# Recognition of ribonuclease P subunit p20 by a minibinder

The target is ribonuclease P protein subunit p20 from Caenorhabditis: MAIRMTPSSKRFDEKTNEMRRRPPVKPSSNPNHIYITRKTNVESQSKSTEEMLNNAFDEVFIHGMGASINKALVFAMEVERRFGGSVKSDIQTSTVQCTDDIVSLLDLDQSETRHRSVSAVHVHLYRVAS

The starting design is a minibinder of 74 residues: MDLEPVLKSKDYKLEEVDYAYDSNGNPLVLINLQAKRKVSLEEARAFAEKHYKYVKKVLLFEAGTVTIIVREVQ

The site on the target joins a helix to a neighbouring stretch of sheet. The helix presents nonpolar I69, L73 and M77 alongside polar N70 and charged R81, while the strands supply I91, T93, T95 and S119. The binder meets this surface mainly with its own strands: the first two face the helix, the third reaches toward the target's sheet, and the fourth touches target M77.

All structures and binding outcomes described here come from computation, and none has been measured. Each variant is made from the best design so far, called the baseline, and is compared with it.

## 1. L59->M and F61->L

Both mutations fall in the binder's third strand, where L59 rests against target L73, I91 and T93, and F61 against target I69, T93 and S119. The predicted effect is strongly negative, and the starting design remains the baseline.

The model cannot place this variant on the target with confidence. Exchanging a branched side chain for a flexible one and a broad ring for a smaller group probably loosens the nonpolar fit, though neither mutation can be blamed alone.

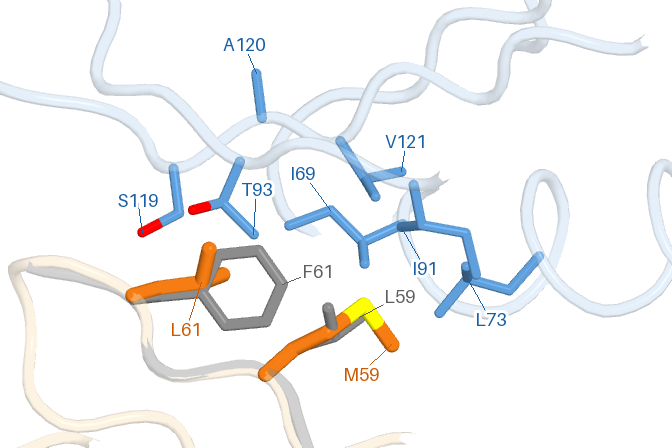
Binder L59->M and F61->L are laid onto the earlier design's pose near target I69, L73, I91, T93 and S119, with old side chains gray, new ones orange and target residues blue. In every panel, a dashed line is a polar contact in that particular model; some don't hold up in repeat predictions, and the text doesn't count them.

## 2. K57->D

Binder K57, also in the third strand, only grazes target I91. Predicted affinity falls steeply, so lysine stays.

No reliable binding arrangement emerges, and so faint an original contact does not explain the loss. The reversal of charge may matter, as may aspartate's poor suitability for strands.

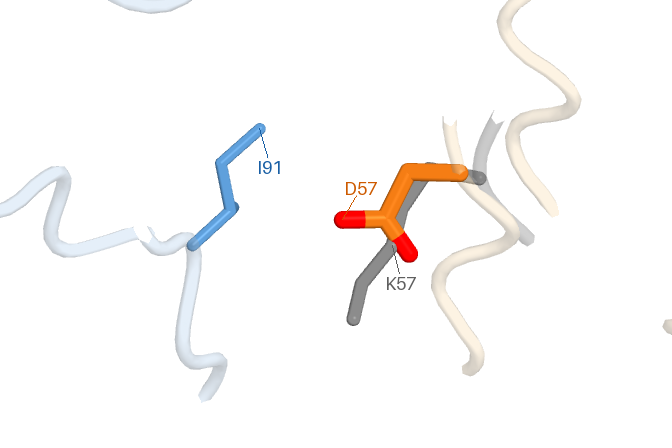
Binder K57->D is shown beside target I91.

## 3. A63->D

Binder A63 sits in the loop between the third and fourth strands, just within reach of target S119. With aspartate here, predicted affinity is essentially unchanged, and the baseline stands.

The new side chain forms a hydrogen bond to target S119. A carboxylate gives up favorable interactions with water as it enters an interface, which may cancel what the bond provides.

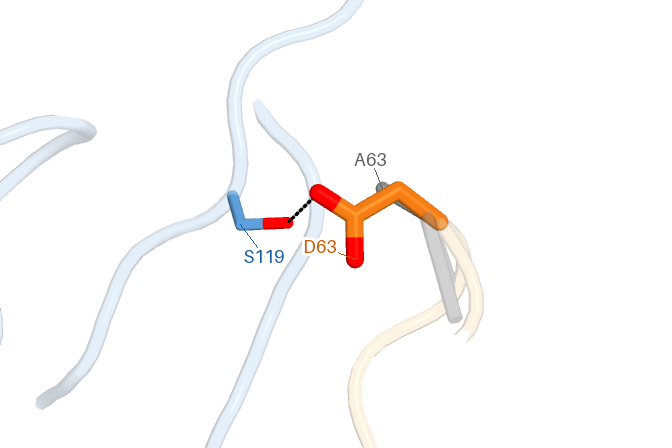
Binder A63->D is shown with target S119.

## 4. A63->H and I69->F

This variant changes binder A63, lightly touching target S119, and binder I69, which lies against target M77 from the fourth strand. The predicted effect is about neutral, and neither mutation is kept.

The histidine leans on target S117 and hydrogen bonds to its backbone, while the phenylalanine reaches target L73 as well as M77. Added contacts evidently need not improve a prediction. Each mutation may do little, or their effects may offset one another.

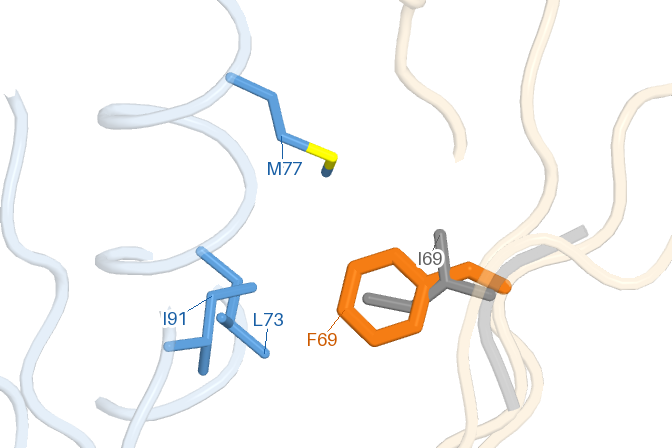
Binder I69->F appears with target L73, M77 and I91.

## 5. L30->F

From the second strand, binder L30 meets L73 and M77 on the target helix. The variant is less likely to bind, by the model, and leucine is retained.

The ring contacts target N70, L73 and V74 but no longer M77. Binder A20 also loses its packing against target M77, as does binder E62 against target T95. These changes suggest that the bulkier side chain shifts the way the binder sits on the helix.

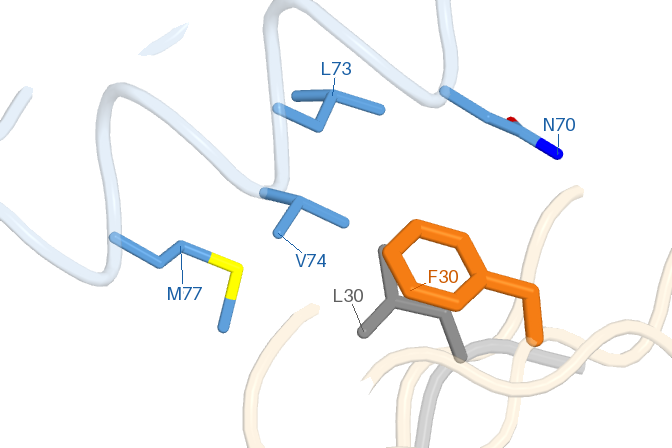
Binder L30->F is drawn with target N70, L73, V74 and M77.

## 6. D18->Q and L30->N

Binder D18, in the first strand, lies against target N70 and hydrogen bonds to it, while binder L30 covers target L73 and M77. Changing both brings a large predicted loss, and the baseline is unaltered.

The model finds no convincing placement for the complex. Asparagine is a poor chemical match for a nonpolar patch, and the longer glutamine may upset the bond to target N70. Either could be responsible.

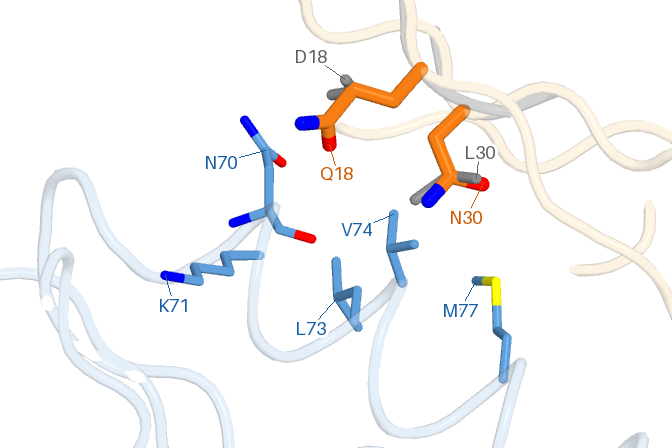
Binder D18->Q and L30->N are shown with target N70, K71, L73, V74 and M77.

## 7. A63->L

Leucine replaces binder A63, the loop residue that brushes target S119. Predicted affinity rises sharply, and this variant becomes the baseline.

L63 settles against target T95, S117 and V118. The gain comes even though binder L59 loses its packing with target T93, and binder E62 its packing with target T95. A likely explanation is that leucine buries nonpolar surface at little cost in lost hydration. That would fit the lack of benefit from aspartate, and from histidine in its paired variant.

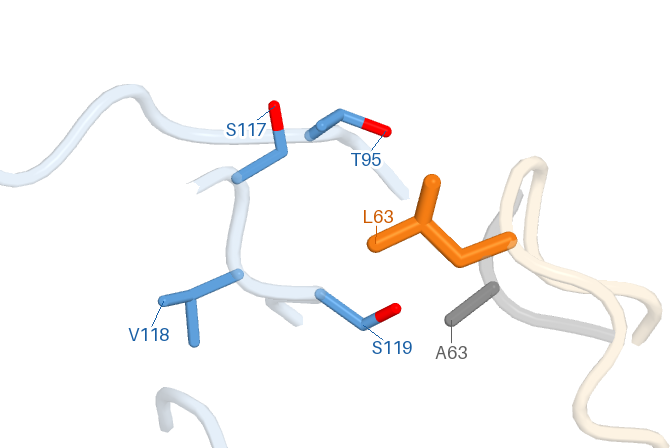
Binder A63->L appears with target T95, S117, V118 and S119.

## 8. V70->P

Binder V70 belongs to the fourth strand and makes no lasting contact with the target. The predicted effect of proline is negative, so valine remains.

Proline makes no steady contact either, but the interface rearranges. Binder D22 gains a salt bridge to target R81, and binder E16 a hydrogen bond to target N70. Meanwhile, packing is lost between binder D18 and target N70, and between binder A20 and L30 and target M77. Proline lacks a backbone amide hydrogen and may distort the sheet that positions these residues.

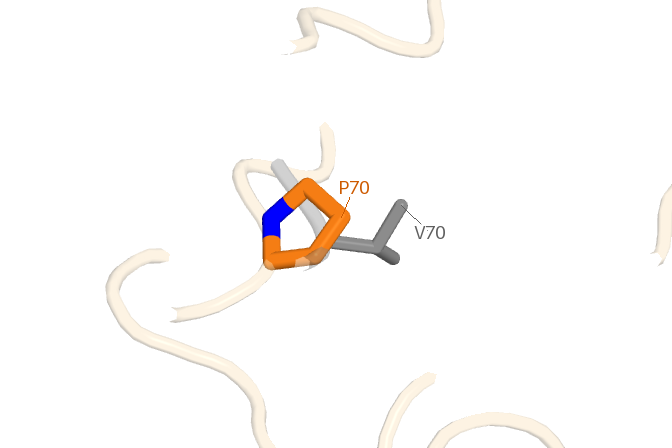
Binder V70->P is shown with no target residue near enough to be drawn.

## 9. F61->Y

In the baseline, binder F61 nestles among target I69, T93, S119, A120 and V121. Adding a hydroxyl to its ring gives a predicted loss, and the mutation is dropped.

Tyrosine keeps these contacts except the one with target V121. The largely nonpolar pocket may have neither the room nor a suitable partner for the hydroxyl.

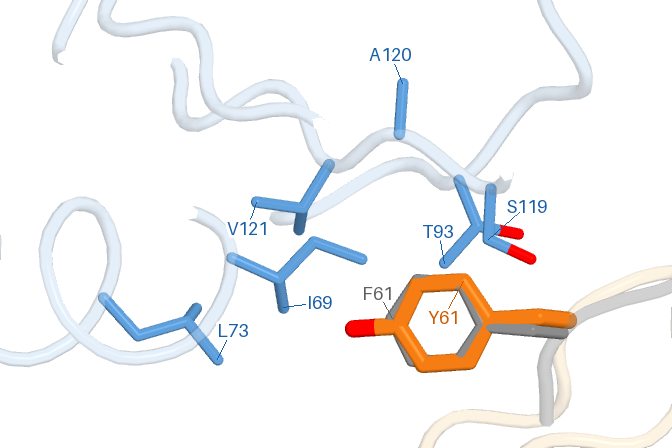
Binder F61->Y is drawn among target I69, L73, T93, S119, A120 and V121.

## 10. M1->P and T67->V

Binder M1, at the start of the chain, has no steady contact with the target, and binder T67, in the fourth strand, skims target L73. By the model, this variant is more likely to bind, and both mutations join L63 in the baseline.

P1 still has no steady contact, and V67 only lightly meets target N70 and L73. Binder N32, however, now fits closely against target N70. Valine resembles threonine in shape but has a methyl in place of the hydroxyl, which may suit the neighbourhood of target L73. The contribution of each mutation remains unresolved.

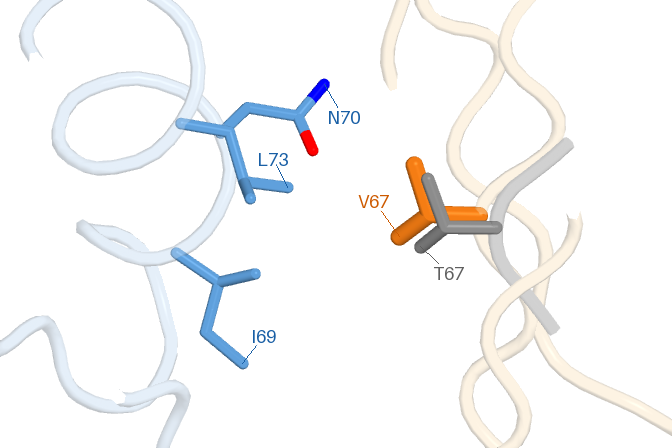
Binder T67->V is shown near target I69, N70 and L73.

## 11. F61->L and V67->I

Binder F61 occupies the pocket of target I69, T93, S119, A120 and V121, while binder V67 lies at the fringe of target N70 and L73. Predicted affinity falls heavily, and neither mutation is carried forward.

Leucine holds only target T93 and S119. Isoleucine makes firmer contact with target L73, but binder N32 loses its packing against target N70. An underfilled pocket is a plausible cause, consistent with variant 1, although F61->L is never tested alone.

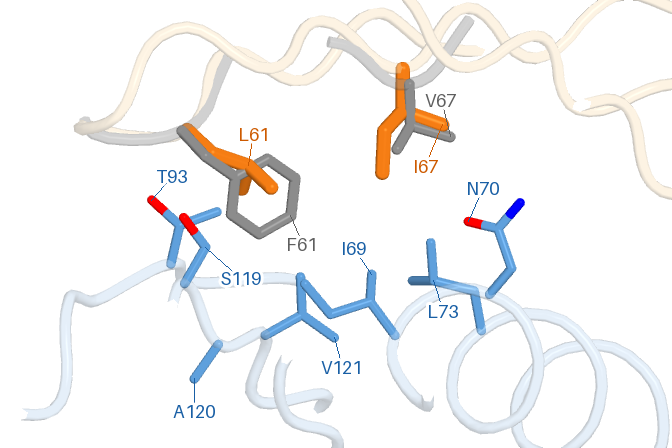
Binder F61->L and V67->I appear with target I69, N70, L73, T93, S119, A120 and V121.

## 12. F61->Y

Tyrosine again replaces binder F61, now in the baseline carrying P1 and V67, where the ring touches target I69, T93, S119, A120 and V121. The result is a large predicted loss, and phenylalanine stays.

This time the contact with target V121 survives and that with target A120 disappears. Both tyrosine variants suggest that the hydroxyl keeps the ring from seating fully, but the contacts do not explain why the penalty is greater here.

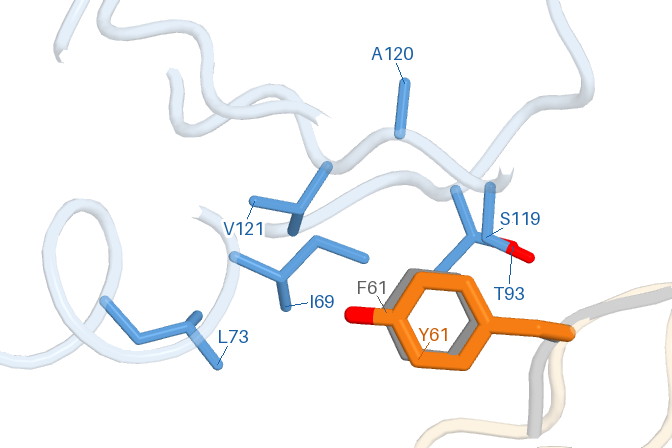
Binder F61->Y is shown with target I69, L73, T93, S119, A120 and V121.

## 13. L28->A

Binder L28, in the second strand, has only marginal contact with target M77. Shortening it leaves predicted affinity about where it was, and the baseline keeps leucine.

Alanine still grazes target M77, and binder S23 gains a contact with target E80. The position appears peripheral, with little depending on leucine's bulk.

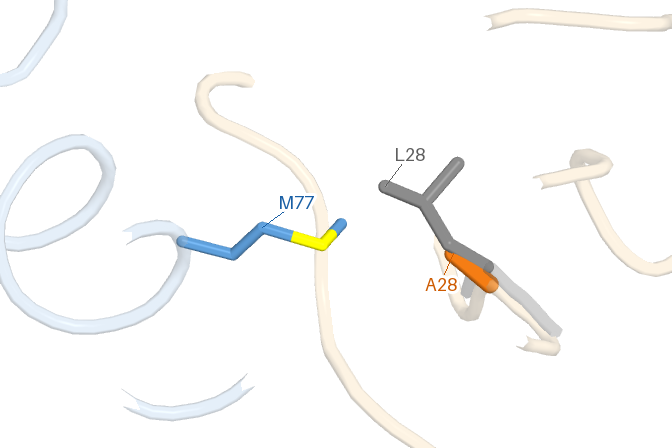
Binder L28->A is drawn beside target M77.

## 14. D18->E

This mutation lengthens binder D18, which touches and hydrogen bonds to target N70, while preserving its charge. The predicted effect is negative, and aspartate is retained.

Glutamate lies against target V74 instead, without the bond to N70. Packing is also lost between binder A20 and target M77, and between binder N32 and target N70. Charge alone seems insufficient here: the shorter side chain probably holds the carboxylate at a better distance from the target's amide.

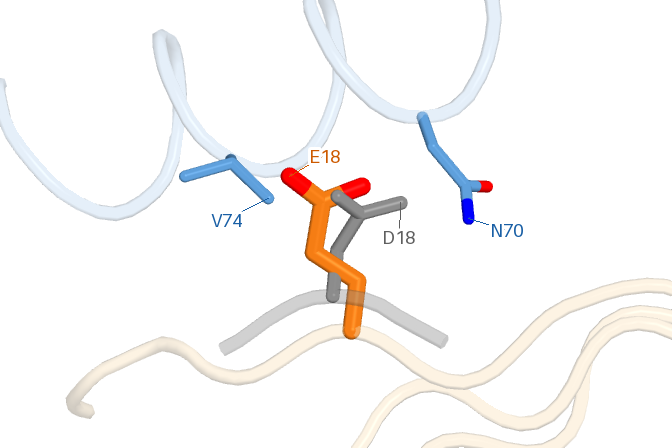
Binder D18->E appears with target N70 and V74.

## 15. N32->D and E62->L

Binder N32, in the second strand, fits against target N70 and hydrogen bonds to it, while binder E62 hydrogen bonds to target T95 from the loop. The model rates the variant far less likely to bind, and the baseline stands.

Its position on the target is too uncertain to assign contacts. Leucine's side chain cannot hydrogen bond, and aspartate removes a donor while adding negative charge near binder D18. Either change, or both, could account for the loss.

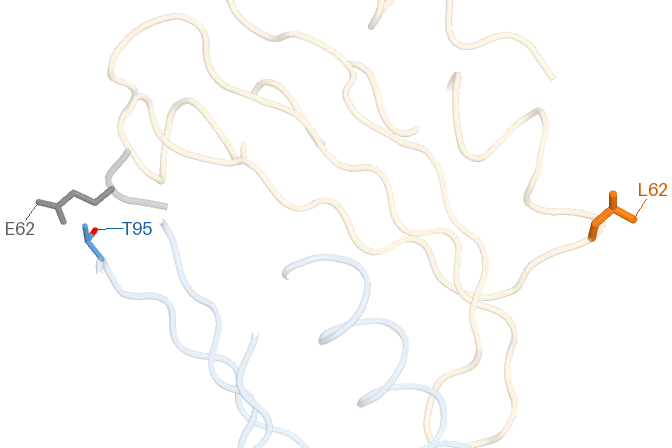
Binder E62->L is shown near target T95, with the variant laid onto the earlier design's pose.

## 16. K56->L

Binder K56 lies in the third strand without any persistent contact with the target. There is no clear predicted gain or loss, and lysine is kept.

Leucine likewise finds no partner, so the position probably contributes little to recognition.

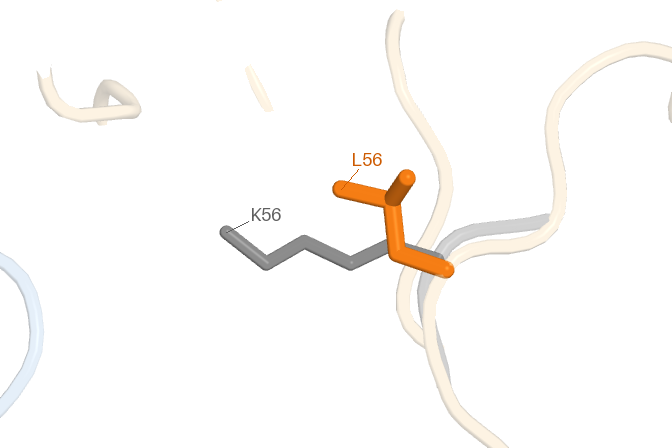
Binder K56->L is shown without target residues, as none is close enough to draw.

## The final design

The best design is variant 10, which carries M1->P, A63->L and T67->V. Its predicted affinity is far above that of the starting design, and its interface is modelled with confidence.

Its sequence is: PDLEPVLKSKDYKLEEVDYAYDSNGNPLVLINLQAKRKVSLEEARAFAEKHYKYVKKVLLFELGTVVIIVREVQ

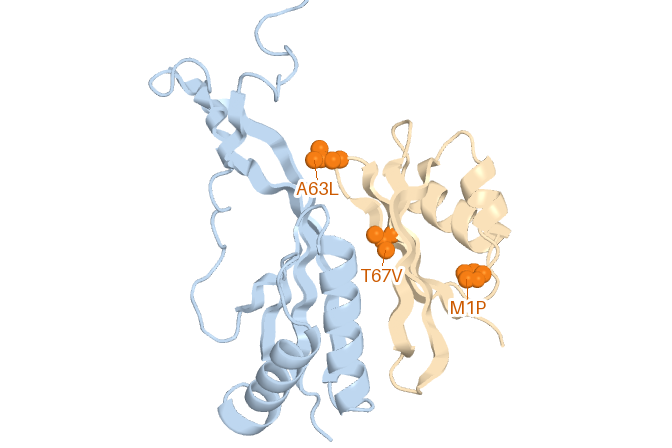
The whole final complex has the target in pale blue and the binder in pale orange, with the side chains that differ from the start as orange spheres.

## What the target wants from a binder

The predictions favor a closely fitted nonpolar surface spanning the target's helix and sheet. Binder position 61 does best with phenylalanine, in the pocket of target I69, T93, S119, A120 and V121. Leucine at binder position 63 extends the interface over target T95, S117 and V118, and gives the only predicted gain traceable to a single mutation. Leucine also suits binder position 30, opposite target L73, V74 and M77. Binder A20, L59 and I69 complete this surface, while P1 and V67 are supported only as a pair.

Among polar contacts, the predictions favor short hydrogen bonding side chains, binder D18 and N32, around target N70, together with binder E62 at target T95. The evidence for N32 and E62 comes from changing them together.

The predictions disfavor tyrosine at binder position 61, phenylalanine at 30, glutamate at 18, aspartate at 57 and proline at 70. Paired mutations also cast doubt on leucine at 61 and asparagine at 30. Extra polar contacts bring no predicted benefit in these variants, so the model's preference appears to be for covering more of the target with nonpolar side chains while leaving the existing fit intact.